Mutating a nanobody against a bacterial UPF0235 protein

The starting design is a nanobody of 120 residues, modelled against the strands and a neighbouring helical region of the bacterial UPF0235 protein ENW63_10890. Every structure and binding effect described here is a computational prediction, not a measurement. Residues are numbered sequentially along each chain, without an antibody numbering scheme.

Target: MDLKQLRRELAEKGHLYLRVKVTASSGRSEIVGNLADGTLKIRLRSAPERGRANAELCELMAEALGVSPKQVEILRGAHAPLKTVLVRS

Starting design: QVQLQESGGGLVQAGGSLRLSCAASGSIPSDSVVGWYRQAPGKQRELVAAILGVDGKFYANSVKGRFTISRDNAANTVYLQMNSLKPEDTAVYYCNVEKVDPGRGGYDYWGQGTQVTVSS

Backbone model:
Amino acid sequence: MDLKQLRRELAEKGHLYLRVKVTASSGRSEIVGNLADGTLKIRLRSAPERGRANAELCELMAEALGVSPKQVEILRGAHAPLKTVLVRS
Amino acid sequence: QVQLQESGGGLVQAGGSLRLSCAASGSIPSDSVVGWYRQAPGKQRELVAAILGVDGKFYANSVKGRFTISRDNAANTVYLQMNSLKPEDTAVYYCNVEKVDPGRGGYDYWGQGTQVTVSS
Repeated sequence: MDLKQLRRELAEKGHLYLRVKVTASSGRSEIVGNLADGTLKIRLRSAPERGRANAELCELMAEALGVSPKQVEILRGAHAPLKTVLVRS
Repeated sequence: QVQLQESGGGLVQAGGSLRLSCAASGSIPSDSVVGWYRQAPGKQRELVAAILGVDGKFYANSVKGRFTISRDNAANTVYLQMNSLKPEDTAVYYCNVEKVDPGRGGYDYWGQGTQVTVSS
């Protein structure tokens, strides 16, 4: 995983579609690495209920990519650990 | 490998409706996003709406409640229904197919665009 390259791509393309796999109710909020297929591994502190983990995901992704949380959307998998995320610049 | 052709653009009065079609030459993979983008003169291209599969949808705030994206897998076609059109919607509209892949090794296909002009 190379955050600098992702930020460059985001700036150049104006958007990114990212596949992520979330482990909620973890002791930390971080991008851990990648699965073999390139899916981002993410750990979140929040429980999955009531959209808390999803809100934390958007905040974490926004911080990592230098955008606002409003610029991060979950296209698919809002209620599943495997999600597709749109990030806009 | 996938070729995309937009259609359905034209001139319409404010308040009117148009339906854009994006016909693909083959099956659009289920892990791909079909996006509608628009570019007005002197502005950068912006994402207007996107669909992943049949139910993973995104709309830009400027078009929410007015535009609807949908997909017909049997016809290999994605549609953008545009209602309550405003002069600010005037642009060339493009469809795009992009593979969802953090590695970025997938393909990115663009259509040639269709002009939408909304008169006041």

The binder's V33, in CDR1, rests on target Y17. In its framework, Y37 hydrogen-bonds to target H15 and L47 lies against target L86. In CDR2, L52 meets target R76 and T84, D55 forms a salt bridge with R76, and F58 covers target E73, L86 and R88. In CDR3, E98 pairs with target K13 and contacts H15 and Y17, V100 touches target Y17 and T84, and R104 pairs with target E9. Each variant is made from the working design, the best so far, and compared with it.

After F58→W, the binder is predicted to hold the target about as tightly as the working design does. Tryptophan covers the same target residues, E73, L86 and R88, and adds a hydrogen bond to E73. Either aromatic ring seems to serve, and phenylalanine stays.

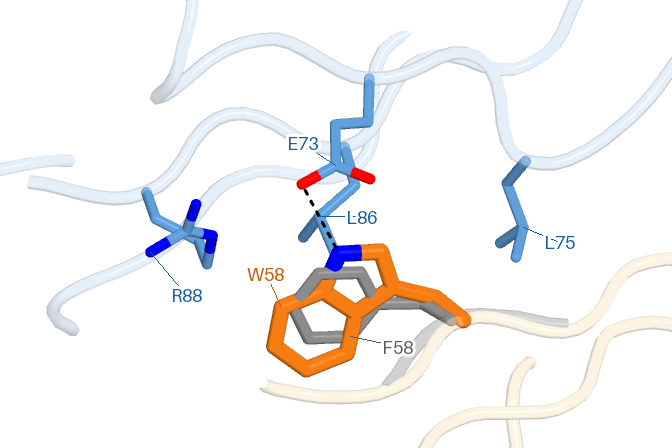
F58→W beside target E73, L75, L86 and R88, with the old side chain gray, the new one orange and the target's residues blue. Here and below, any dashes link polar atoms that lie close in one sampled model; a bond that most other predictions lack is treated as absent in the text.

Relative to the working design, F58→D makes the predicted interaction far weaker. The binder can no longer be placed reliably on the target. Aspartate probably fails because it removes a broad surface from target L86 and brings a negative charge near target E73.

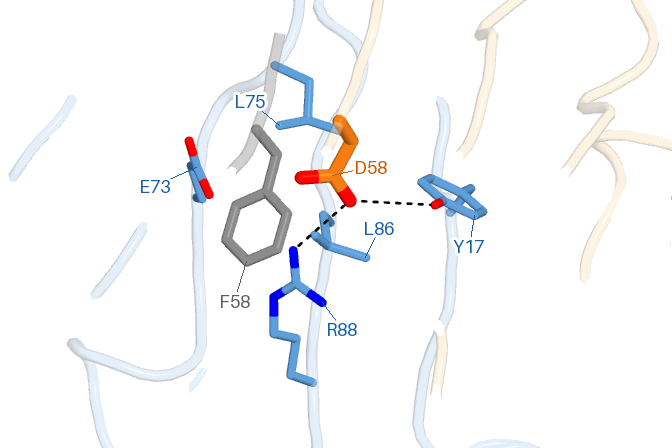
F58→D with target Y17, E73, L75, L86 and R88.

The variant carrying V33→Q, G56→T and K57→R has far weaker computed binding, with no dependable binding mode. Polar glutamine replaces the valine on target Y17, while the other mutations alter CDR2 residues that only graze target L75. Their separate effects are unknown.

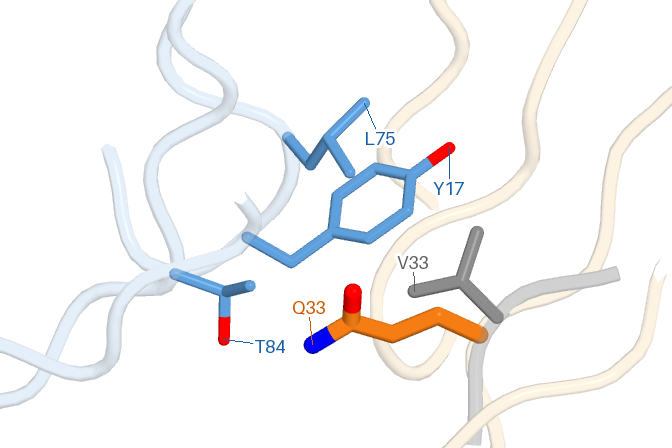
V33→Q, laid onto the earlier design's pose, with target Y17, L75 and T84.

With S30→L, L52→F and P102→L, the binder is expected to grip more loosely. In CDR1, position 30 loses its faint touch on target R76. F52 gains target L75 but lacks leucine's hydrogen bond to R76 involving the backbone. In CDR3, L102 expands a marginal contact with target G38 to include L6, L18 and L40, and the binder's V100 reaches L18. More nonpolar contact does not guarantee a better design.

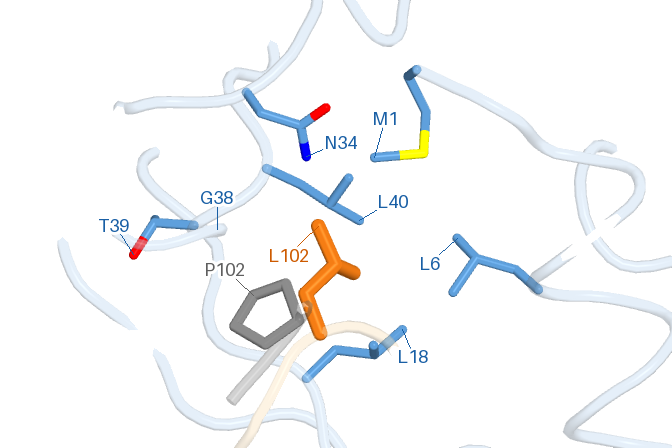
P102→L with target L6, L18, G38, L40 and their neighbours.

Together, D31→E, L52→F and G56→S weaken the predicted interaction. In CDR1, E31 turns a slight contact with target R19 into a salt bridge, and both F52 and S56 settle against target L75. However, the hydrogen bond from position 52 and the binder's D55 salt bridge, both to target R76, disappear. Those losses may outweigh the gains, though no single mutation can be blamed.

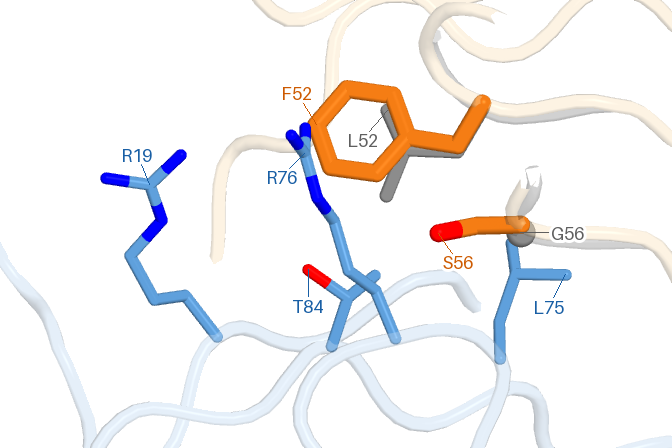
L52→F and G56→S with target R19, L75, R76 and T84.

For the L52→I variant, modelled binding is stronger than that of the working design. Isoleucine gives up the backbone hydrogen bond to target R76 but keeps contact with R76 and T84 and adds L75, while the binder's V100 gains target L18. Phenylalanine made similar contacts in weaker variants, so the advantage may lie in isoleucine's compact, branched shape. This becomes the working design.

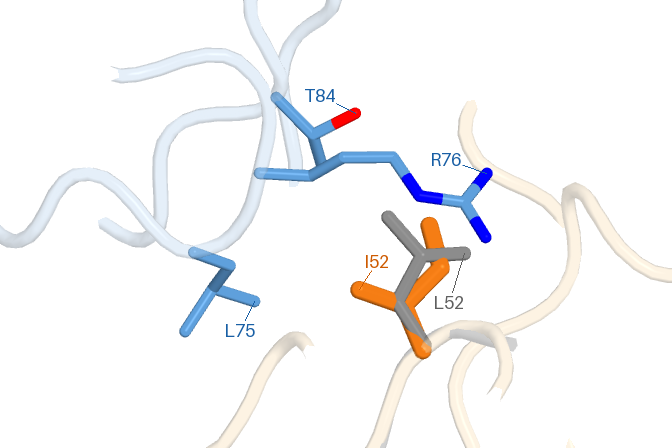
L52→I with target L75, R76 and T84.

After S30→G, the predicted hold on the target is about as tight as before. In the working design, S30 now makes a backbone hydrogen bond with target R76, and glycine preserves it. The serine side chain appears dispensable, but removing it gains nothing, so it stays.

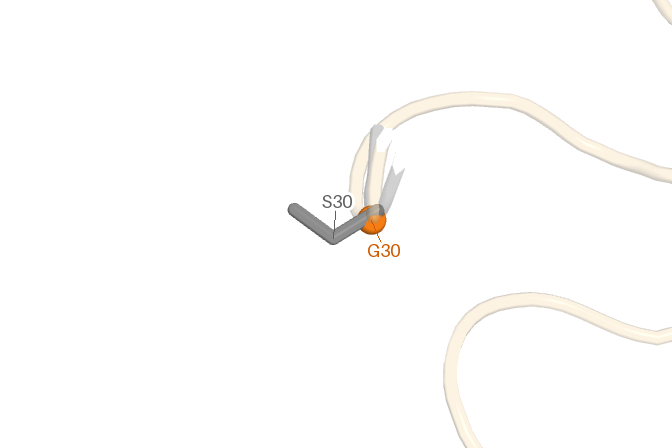
S30→G, with no target residue close enough to be drawn.

R104→G makes the computed interaction neither stronger nor weaker. The arginine paired with target E9 at the start but has no persistent contact in the working design, so there is little to lose. Glycine brushes E9, and the binder's P102 gains target R19. The mutation is not kept.

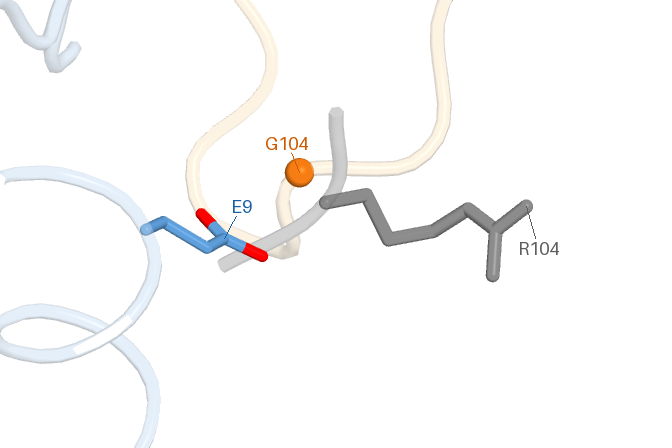
R104→G with target E9.

The G53→N variant is predicted to bind more weakly. This CDR2 glycine lies at the edge of target R76, and asparagine makes fuller contact with it. That does not explain the decline; the loop may depend on glycine's small size or backbone freedom.

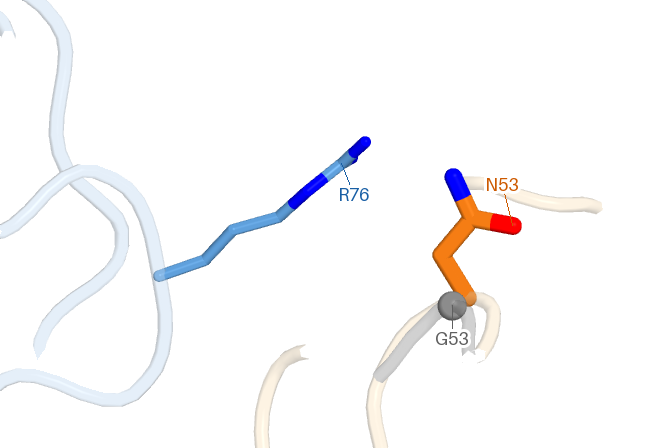
G53→N with target R76.

After I52→R, the binder is expected to hold on far more loosely, and its position on the target becomes uncertain. Isoleucine lay against target L75, T84 and R76. A long, positive side chain probably fits this patch poorly and is repelled by R76.

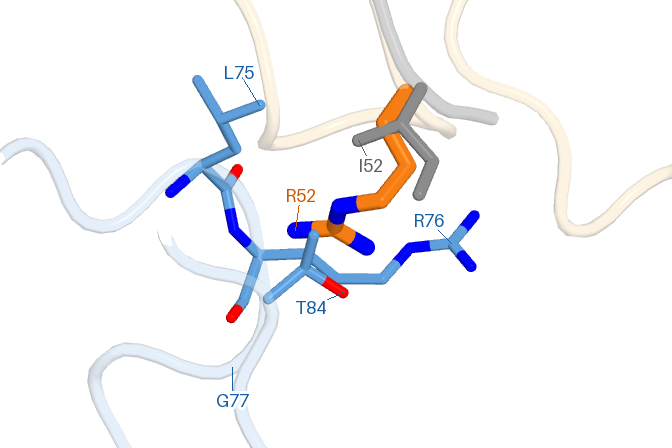
I52→R, laid onto the earlier design's pose, with target L75, R76, G77 and T84.

Combining G56→Y, G103→A and G105→L makes the modelled interaction far weaker. Y56 meets target R76, where glycine skimmed L75. In CDR3, A103 loses light contacts with target Q5 and E9, while the previously unengaged position 105 now reaches E9. The binder's Y37 gains a hydrogen bond to target Y17, but its F58 loses target R88. Replacing three glycines may distort the loops, though the responsible mutation is unresolved.

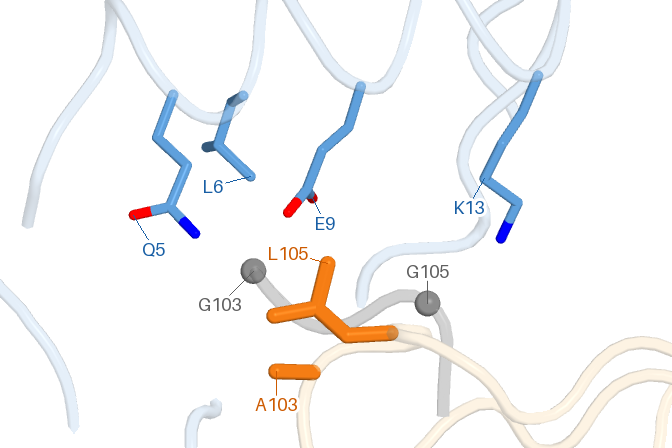
G105→L and G103→A with target Q5, L6, E9 and K13.

Predicted binding of the P102→Y variant is on par with that of the working design. Tyrosine leans on target L6, L18 and G38, which proline only grazes. Filling this space brings no evident benefit, and proline remains.

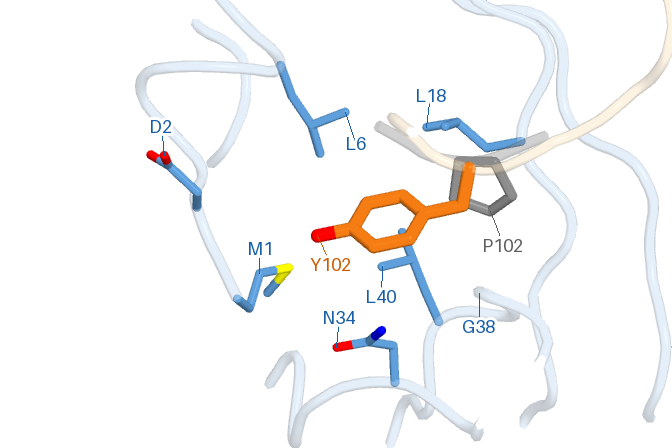
P102→Y with target L6, L18, G38 and their neighbours.

With V33→A, I52→D and E98→I, the computed grip is far looser, and no convincing complex emerges. Alanine offers less surface to target Y17, and aspartate puts a charge by target L75. Isoleucine cannot reproduce glutamate's salt bridge to target K13 or its hydrogen bond to H15. Any of these could be costly.

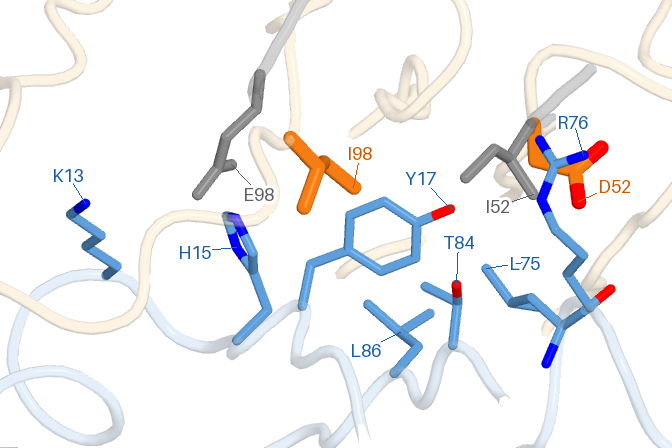
E98→I and I52→D with target K13, H15, Y17, L75, R76 and T84.

V33→L, I52→P and G56→A together make the predicted interaction far weaker, leaving the binder without a well-defined placement. The residues that met target Y17 and L75 remain nonpolar but change shape, and proline also restricts the backbone. Hydrophobicity alone appears insufficient, although the effects cannot be separated.

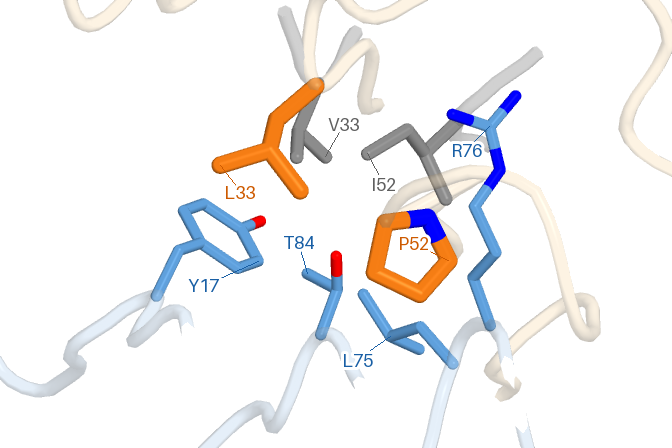
I52→P and V33→L, laid onto the earlier design's pose, with target Y17, L75, R76 and T84.

For the variant with V33→Q, G56→F and P102→L, expected binding is far weaker, and there is no trustworthy arrangement from which to read contacts. Glutamine replaces the valine on target Y17, and larger residues replace those near target L75 and L18. Every variant that alters the binder's V33 has fared this way, but always with other mutations present.

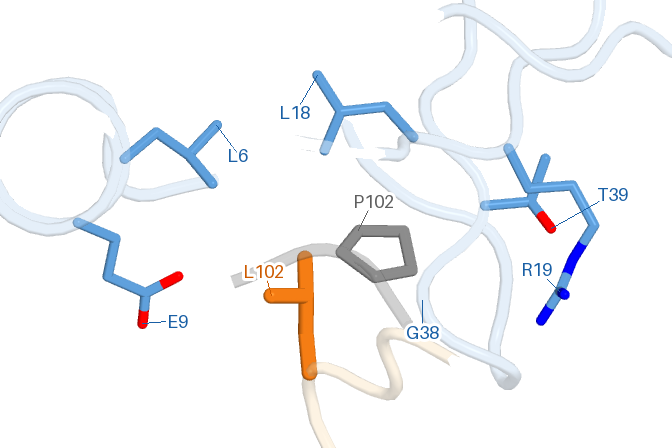
P102→L, laid onto the earlier design's pose, with target L6, E9, L18, R19, G38 and T39.

After S30→D, D101→N and P102→Y, the binder is predicted to hold on more tightly. D30 keeps the backbone hydrogen bond to target R76 and adds a salt bridge. In CDR3, D101 had only fringe contact with target Y17 and D37. N101 forms a backbone-to-backbone hydrogen bond with Y17, nestles against target L18, R19 and G38, and hydrogen-bonds to the backbone of R19 and G38. Losing a negative charge near D37 may let it approach, and its amide can donate hydrogen bonds. Y102 merely brushes target E9 and was neutral alone, so the other mutations are likelier contributors, though neither is isolated. All three enter the working design.

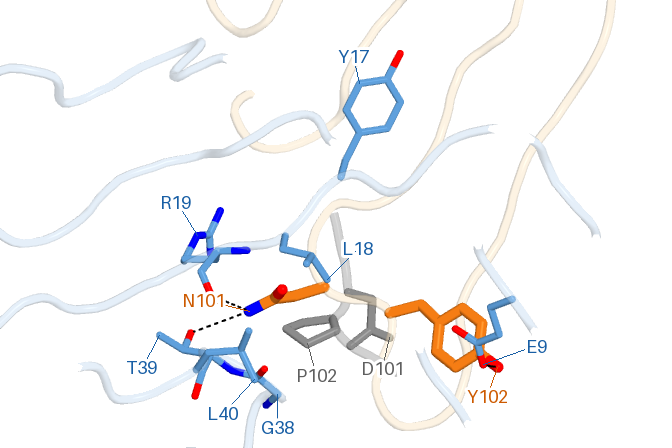
D101→N and P102→Y with target E9, Y17, L18, R19 and G38.

Relative to this working design, G56→R makes the predicted interaction far weaker. Glycine lay lightly by target L75, whereas arginine presses against the like-charged target R76. The binder's D30 loses its backbone hydrogen bond to R76, and its N101 loses its packing against target G38. Repulsion may contribute, but every replacement of G56 has appeared in a weaker variant, which suggests a more general need for glycine.

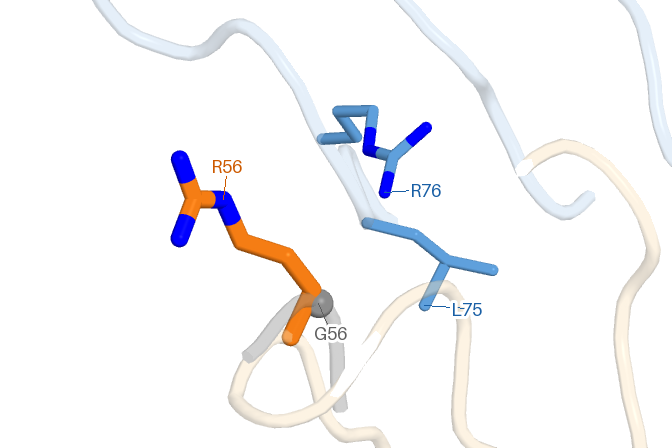
G56→R with target L75 and R76.

The best design overall therefore carries S30→D, L52→I, D101→N and P102→Y. Its interface is modelled with confidence, and its predicted binding is far stronger than that of the starting design.

Final design: QVQLQESGGGLVQAGGSLRLSCAASGSIPDDSVVGWYRQAPGKQRELVAAIIGVDGKFYANSVKGRFTISRDNAANTVYLQMNSLKPEDTAVYYCNVEKVNYGRGGYDYWGQGTQVTVSS

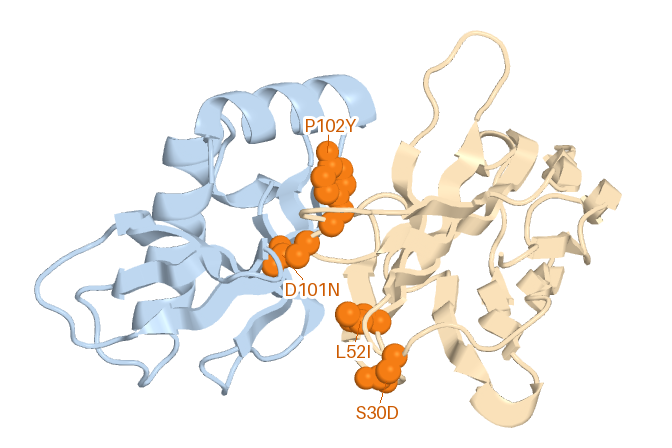
The whole final complex, with the target pale blue, the binder pale orange and the side chains that differ from the start as orange spheres.

Against this target, the predictions favor a binder that lays well-fitted nonpolar side chains on the strands and surrounds them with complementary polar groups. Binder position 58 wants an aromatic ring over target E73, L86 and R88, and position 52 does best with isoleucine against target L75, R76 and T84. The binder's V33 and V100 cover target Y17, while its Y37 and L47 meet target H15 and L86. Acidic residues at binder positions 30, 31 and 98 pair with target R76, R19 and K13, respectively, and asparagine at 101 bonds to the target's backbone. The support for these last two groups comes from modelled contacts and, in some cases, combined mutations.

The predictions disfavor aspartate at binder position 58, arginine at 52 or 56, and asparagine at 53, so the CDR2 glycines are best left in place. Binder positions 102 and 104 tolerate the single changes tried without gaining from them. An added contact seems to help only when the rest of the interface can accommodate it.